User: The target is a bulb-type lectin domain-containing protein from Cyanobacteriota.

Target sequence: MATLTLKNLYCIETEDIGADEPYLRVNGSRKWSSNSLNTGEDVDLFDRNGNPLKITFSGQAVISLYDSDGNHWYDRDDFLGSWTVTNQEIGRGDQLAFFNLDGANYQLAYEVTF

Starting nanobody, numbered sequentially along the chain: QVQLQESGGGLVQAGGSLRLSCAASAALSSFNAVGWYRQAPGKERAAAAAAFRGGGTWAADSVKGRFTISRDNAKNTVYLQMNSLKPEDTAVYYCAAAPRGSNEFDYWGQGTQVTVSS

Predicted starting complex, target first:
Amino acid sequence: MATLTLKNLYCIETEDIGADEPYLRVNGSRKWSSNSLNTGEDVDLFDRNGNPLKITFSGQAVISLYDSDGNHWYDRDDFLGSWTVTNQEIGRGDQLAFFNLDGANYQLAYEVTF
Amino acid sequence: QVQLQESGGGLVQAGGSLRLSCAASAALSSFNAVGWYRQAPGKERAAAAAAFRGGGTWAADSVKGRFTISRDNAKNTVYLQMNSLKPEDTAVYYCAAAPRGSNEFDYWGQGTQVTVSS
């Protein structure tokens, strides 16, 4: 068993002009979202109770970032990339993941612990 | 081929300060991120701080409030100001750069030793 702590998401460059509406999934389950994040902005990641955003996993955790494209008919959310971690990262301290598909650039700080 | 050259490491007493420098052979605007990793004895490298294209910065929880990353674009140099140093900050500190279009830090310096005595 391992614990993934998602710590900070920094927007280097939005997917399109204007702010993105990013959300994160871990192993297919949405764990965090924002209604606005723009180029040069960051956000510390917490659960809905204000606690550190922690996800337990076995084997591997696949972190996926998306931009929500609003409410238009046939609009689909943009996939911005994924980053896979395993329990082999336990005890390595803070690490940085990049999400750079579809013209966006984001950086995520995370850690894997017991 | 980008070259990164660290300097400023050394031996310091706990509570002291050091400033590390990383000089890049390319403009800092050519990278999505330039950052500092550190590798303590017996451990894998961990991210300590990063400076992003556009001016934003990040610091790891273990150093937040004590370490500050900054940049001088005219000198193609990134600095790590380390204050209130603790023995657990003892590590080899590596400068790393992620070029635009890459999903990882592709360029690494040789590392500079920081030793904090108790």
């Amino acid at each position: 068993m391992a614990t993934l702590t998602l710590k900070n998401l920094y927007c280097i460059e939005t997917e399109d002009i204007g702010a993105d509406e990013p959300y994160l999934r871990v192993n297919g389950s949405r764990k965090w979202s924002s209604n606005s994040l723009n180029t040069g902005e960051d956000v510390d990641l917490f659960d809905r109770n204000g606690n550190p955003l922690k996800i337990t996993f076995s084997g591997q955790a696949v972190i996926s970032l998306y931009d929500s494209d609003g409410n238009h008919w046939y609009d689909r959310d943009d996939f911005l990339g994924s980053w896979t971690v395993t329990n082999q990262e336990i005890g390595r301290g803070d690490q940085l993941a990049f999400f750079n598909l579809d013209g966006a650039n984001y950086q995520l700080a995370y850690e894997v612990t017991f | 081929q980008v070259q990164l050259q660290e300097s400023g490491g050394g031996l310091v007493q706990a509570g002291g300060s050091l400033r590390l420098s990383c000089a890049a052979s390319a403009a800092l605007s050519s990278f999505n991120a330039v950052g500092w990793y550190r590798q303590a004895p017996g451990k894998e490298r961990a991210a300590a701080a990063a400076a992003f294209r556009g001016g934003g910065t990040w610091a790891a929880d273990s150093v937040k409030g004590r370490f500050t990353i900054s940049r001088d674009n005219a000198k193609n140099t990134v600095y790590l100001q380390m204050n209130s140093l603790k023995p657990e900050d003892t590590a080899v500190y590596y400068c790393a750069a992620a070029p635009r279009g890459s999903n990882e830090f592709d360029y690494w310096g040789q590392g500079t030793q920081v030793t904090v005595s108790s």

Model: All structures and binding effects discussed here are computed predictions, not measurements.

User: What does changing the binder's Phe105 to Met do?

Model: It is predicted to impair binding. In CDR3, Phe105 rests against the target's Leu96 and Phe98, whereas methionine keeps only the Phe98 contact. A broad ring probably covers this hydrophobic pair better than a thin, flexible chain. Phe105 stays.

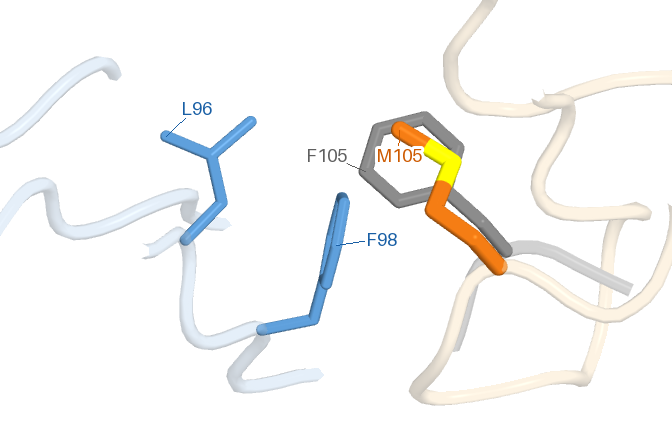
Phe105 to Met, with the old side chain gray, the new one orange, and target Leu96 and Phe98 blue. Throughout, dashed lines are the polar contacts of just the one model drawn; the text follows the consensus of the predictions, so the two can differ.

User: And Glu104 to Arg, next door?

Model: This candidate is superior by the score and becomes the best design so far. Both residues only graze the target's Phe98, so contacts do not explain the gain. The target is acidic overall, which may favor trading a negative charge for a positive one.

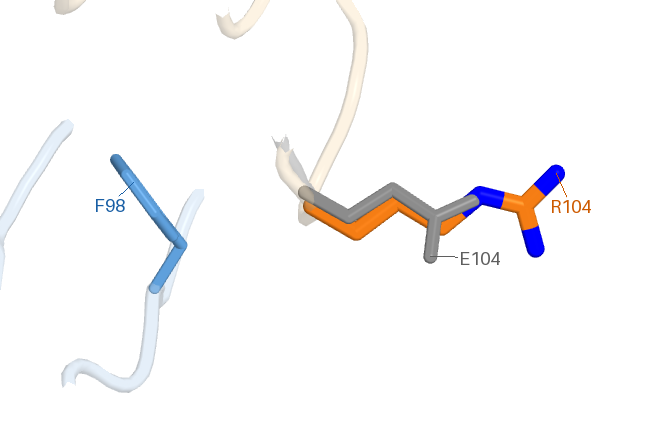
Glu104 to Arg beside target Phe98.

User: With Arg104 in place, what about Ser102 to Gly?

Model: It is inferior by the score, so serine remains. The backbone hydrogen bond from this CDR3 position to the target's Asn100 survives. Glycine may instead make the loop more flexible and costlier to hold in place.

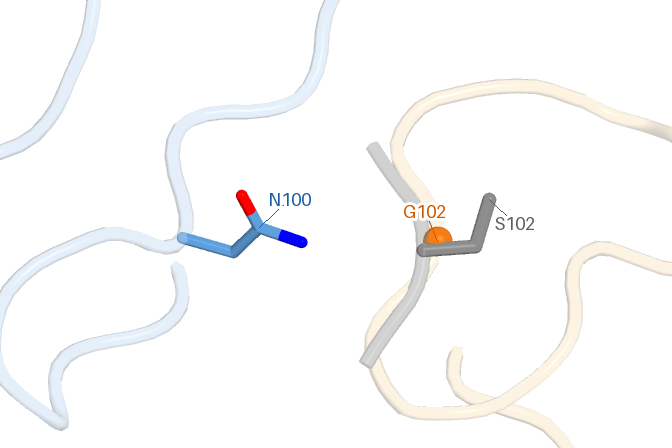
Ser102 to Gly near target Asn100.

User: How does Phe105 to Gly fare?

Model: It is predicted to impair binding severely and is discarded. The ring that covers the target's Leu96 and Phe98 is gone, and the nanobody cannot be placed reliably on the target. Together with the methionine result, this suggests that the ring is an anchor.

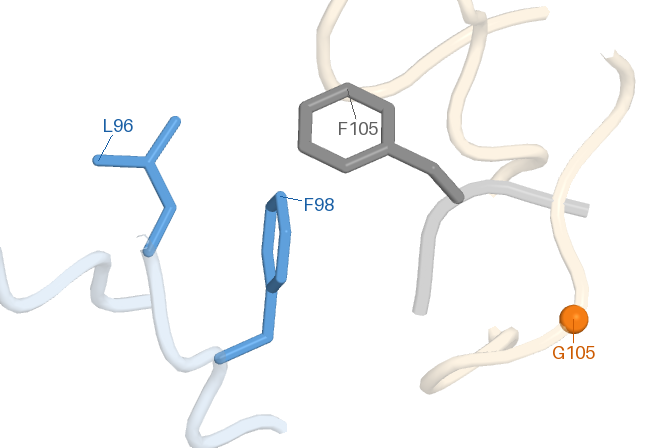
Phe105 to Gly, overlaid on the earlier design's pose, with target Leu96 and Phe98.

User: What happens with Ala98 to Leu in the binder's CDR3?

Model: Predicted binding is about the same, and alanine stays. Either residue touches the target's Phe98. The binder's Asn103 now leans on that ring too, but its Arg45, Arg53 and Trp58 lose contacts with target Gln95, Ile12 and Asn8, respectively. Gains and losses may cancel.

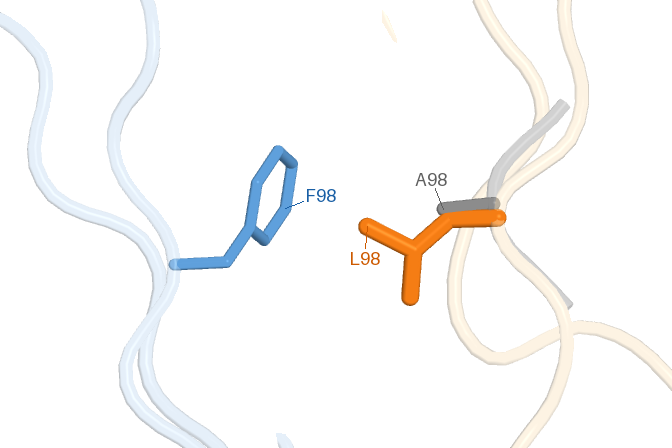
Binder Ala98 to Leu beside target Phe98.

User: And Asn103 to Ile?

Model: The substitution is predicted to impair binding and is not kept. This CDR3 asparagine only brushes the target's Trp83, Phe98 and Asn100. Isoleucine lies against Trp83 and forms a backbone hydrogen bond with Phe98. Its loop neighbors also gain contacts, while binder Ala60 leaves target Asp94. The added contacts do not explain the decline.

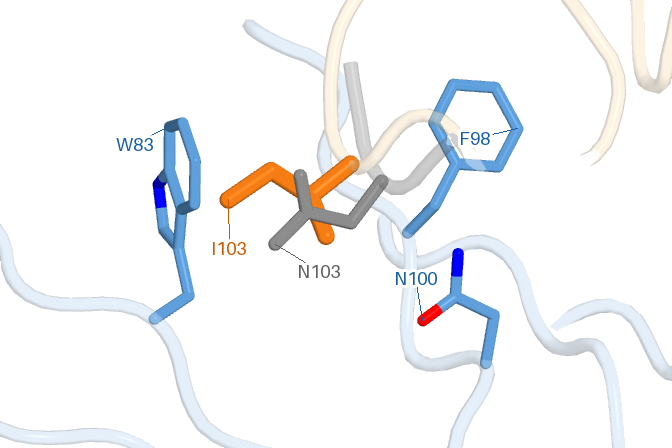
Asn103 to Ile among target Trp83, Phe98 and Asn100.

User: What about Gly101 to Ala?

Model: The candidate is level by the score, so glycine remains. Gly101, in CDR3, has only a faint contact with the target's Asn100, and alanine has no consistent partner, so there seems little to lose here.

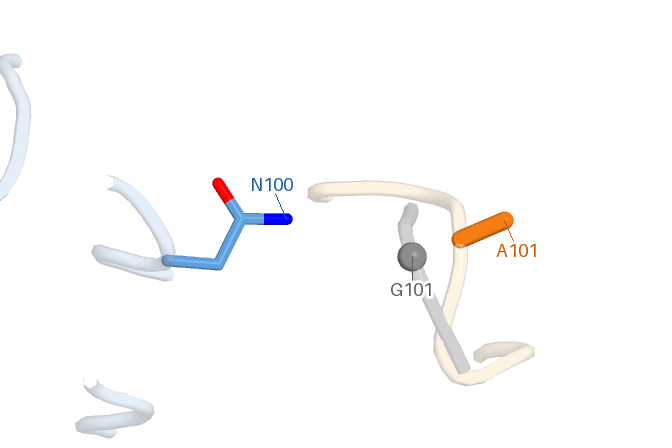
Binder Gly101 to Ala near target Asn100.

User: In CDR1, what does Ala33 to Val do?

Model: It is predicted to improve binding, and Val33 joins Arg104 in the best design so far. Alanine sits against the target's Phe98, while valine lightly touches Ile12, Phe98 and Gln107. The contacts offer no clear reason, though a branched side chain might steady the loop.

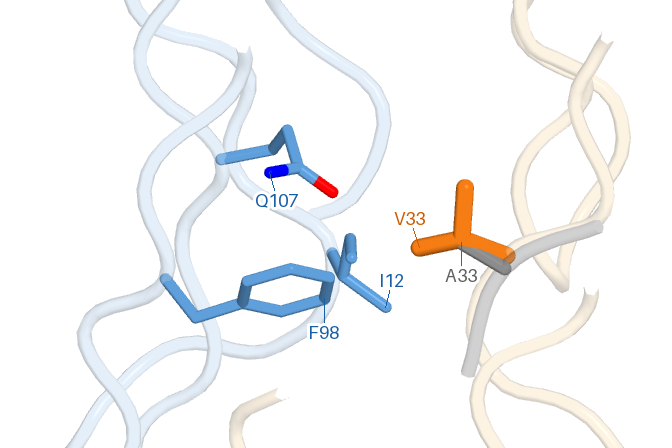
Ala33 to Val with target Ile12, Phe98 and Gln107.

User: And its neighbor, Asn32 to Asp?

Model: This is superior by the score, and Asp32 is carried forward. In the preceding design, Asn32 rests on the target's Ile12. Aspartate instead hydrogen-bonds to target Asn105, as Asn32 does in the starting design, and its carboxylate may be the better acceptor. Elsewhere, binder Val33 settles against target Gln107, and binder Asp61 loses both a hydrogen bond and a close like-charge approach to target Asp94. These shifts could also matter.

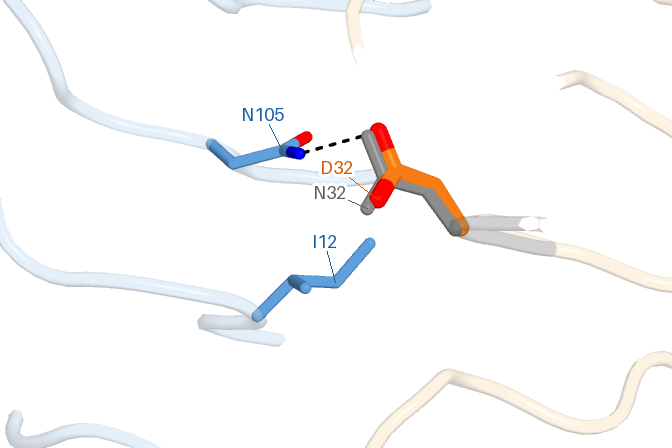
Asn32 to Asp near target Ile12 and Asn105.

User: How does Val33 to Thr compare?

Model: It leaves predicted binding essentially unchanged, and valine stays. Threonine has a similar branched shape and replaces packing against the target's Gln107 with a hydrogen bond to it, apparently an even trade.

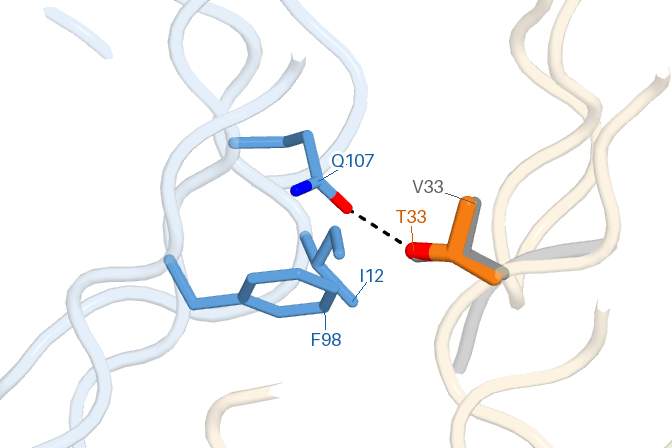
Val33 to Thr with target Ile12, Phe98 and Gln107.

User: Back in CDR3, what about Asn103 to Tyr?

Model: It is far inferior by the score, so Asn103 stays. Tyrosine replaces glancing contacts with a hydrogen bond to the target's Asn100 and packing against its Asn100 and Leu101, while binder Val33 loses target Gln107. Given the isoleucine result, this loop position may suit a small polar residue better than a bulkier, more hydrophobic one.

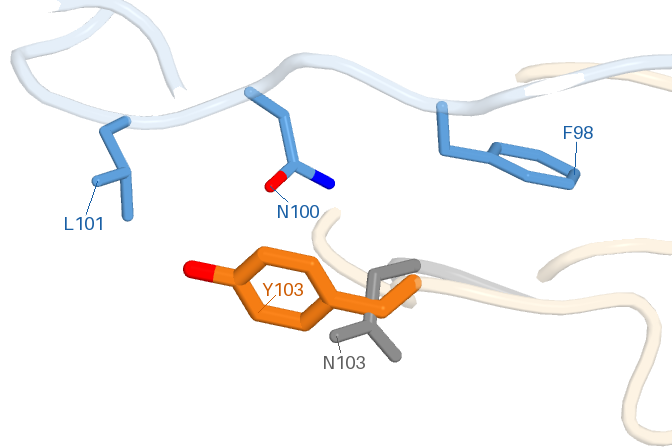
Asn103 to Tyr beside target Phe98, Asn100 and Leu101.

User: What follows from Asp32 to Tyr?

Model: The substitution is predicted to impair binding greatly and is dropped. The ring lies against the target's Ile12 and Phe98 but gives up the hydrogen bond to Asn105, and binder Arg53 loses its Ile12 contact. Hydrophobic bulk seems a poor replacement for that small polar partner.

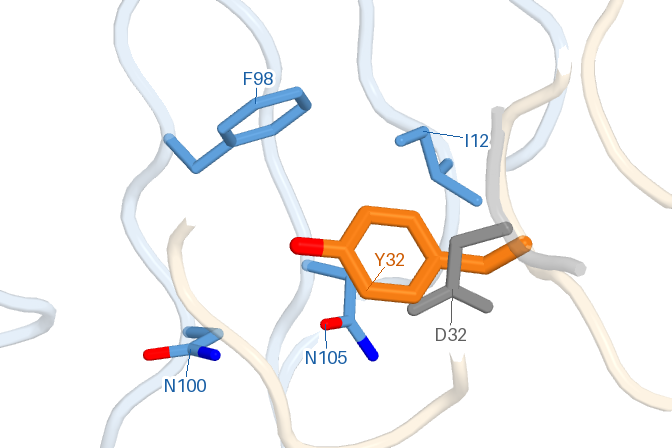
Asp32 to Tyr among target Ile12, Phe98, Asn100 and Asn105.

User: In CDR2, how does Gly56 to Leu fare?

Model: It is inferior by the score, and glycine is retained. Its backbone hydrogen bond to the target's Tyr10 gives way to leucine contacts with Tyr10, Gly40, Glu41 and Asp42. Among other shifts, the binder's framework residues Ala46 and Ala47 lose their packing on target Gly93 and Leu96. A greasy side chain may sit poorly beside acidic residues and nudge the nanobody aside.

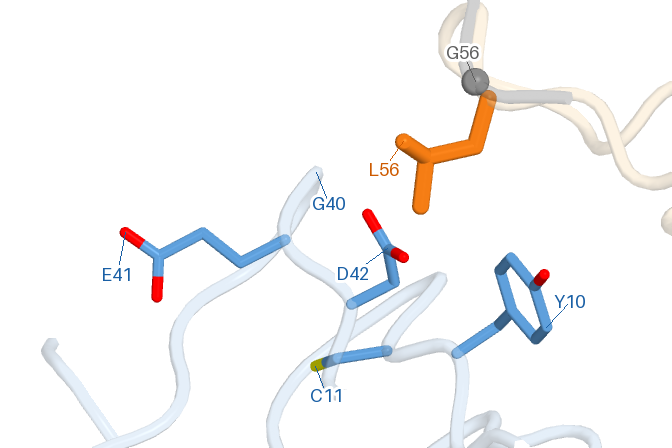
Gly56 to Leu with target Tyr10, Gly40, Glu41 and Asp42.

User: And Val33 to Gln?

Model: Glutamine is predicted to impair binding, so valine remains. It hydrogen-bonds to the target's Gln107, which valine simply rests against, and reaches Phe98, but binder Arg53 loses target Ile12. Since threonine also bonds to Gln107 without penalty, glutamine's length and flexibility may be the cost.

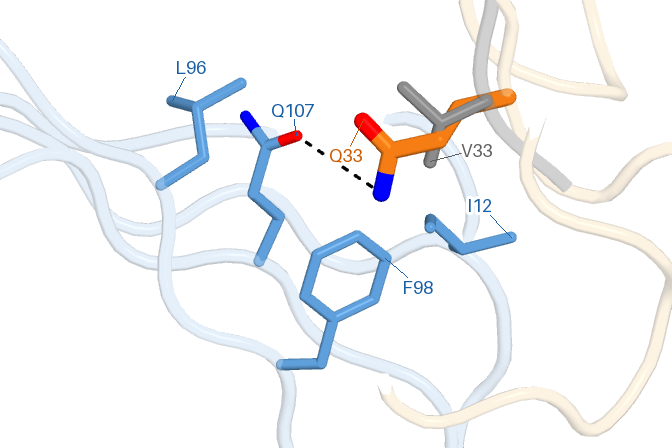
Val33 to Gln near target Ile12, Leu96, Phe98 and Gln107.

User: What does Phe52 to Asp do?

Model: This candidate is far inferior by the score and is set aside. The CDR2 ring spans the target's Tyr10, Ile12 and Gln107. Aspartate still touches the first two and hydrogen-bonds to Tyr10, but loses Gln107, while binder Arg53 loses both Ile12 and its salt bridge to target Glu13. Placing a charge on this largely nonpolar patch is probably costly.

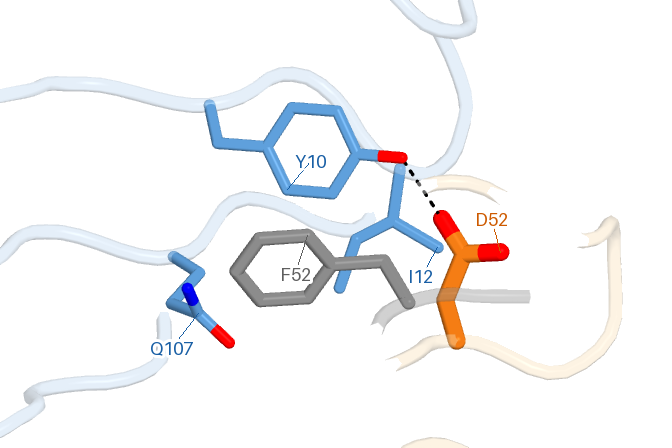
Phe52 to Asp with target Tyr10, Ile12 and Gln107.

User: What about Ala50 to Tyr, also in CDR2?

Model: It is predicted to impair binding sharply, so alanine stays. Tyrosine presses on the target's Leu96, which alanine scarcely reaches. CDR1 gains contacts, but the binder's Arg45, Ala46 and Ala47 lose theirs with target Gln95, Gly93 and Leu96. The large ring may wedge the framework away.

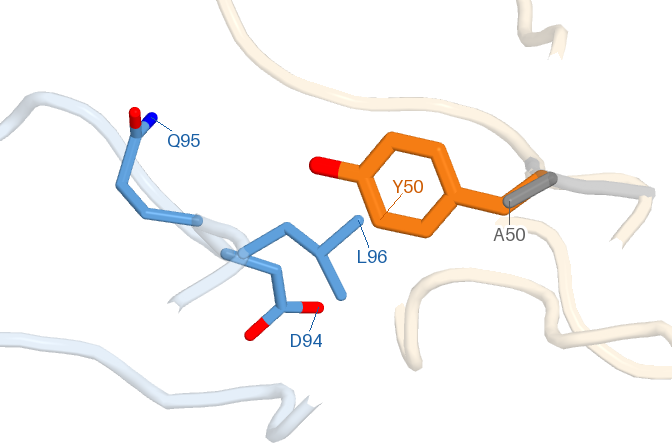
Ala50 to Tyr beside target Asp94, Gln95 and Leu96.

User: And Arg53 to Tyr?

Model: The two are comparable by the score, and arginine is kept. Tyrosine preserves this CDR2 position's contact with the target's Ile12 but cannot form the salt bridge to Glu13. The binder's Arg100 takes over that bridge, which may compensate.

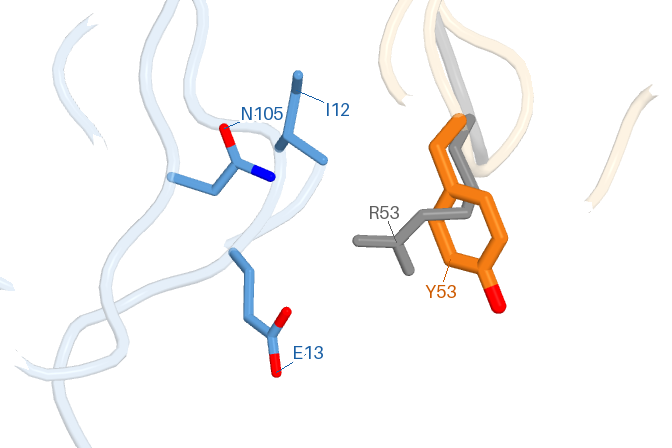
Arg53 to Tyr near target Ile12, Glu13 and Asn105.

User: Which design is best overall?

Model: The one combining Glu104 to Arg, Ala33 to Val and Asn32 to Asp. It is far superior to the start by the score, and its interface is predicted with confidence.

Final sequence: QVQLQESGGGLVQAGGSLRLSCAASAALSSFDVVGWYRQAPGKERAAAAAAFRGGGTWAADSVKGRFTISRDNAKNTVYLQMNSLKPEDTAVYYCAAAPRGSNRFDYWGQGTQVTVSS

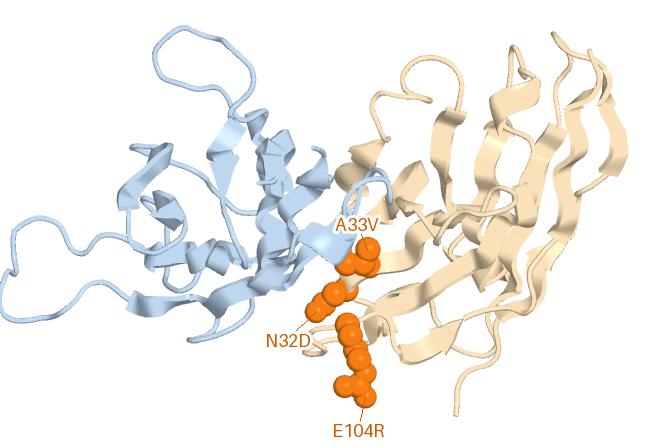
The final complex, with the target pale blue, the binder pale orange, and side chains that differ from the start as orange spheres.

User: What does this target want from a binder?

Model: The predictions favor aromatic rings at two binder positions: Phe105 over the target's Leu96 and Phe98, and Phe52 over its Tyr10, Ile12 and Gln107. Binder Trp58 and framework residues 44 to 47 also meet the target's stretch from Arg92 to Leu96, though no candidate tests them directly.

Around these, they favor aspartate at binder position 32 facing target Asn105, a compact branched valine or threonine at 33, and arginine over glutamate at 104. Gly56 and Ser102 supply backbone hydrogen bonds and are preferred to the replacements tried. Binder position 53 tolerates tyrosine, 98 leucine and 101 alanine.

They disfavor removing either phenylalanine ring, lengthening residue 33 to glutamine, and adding hydrophobic bulk at binder positions 32, 50, 56 or 103, even where that bulk creates new contacts.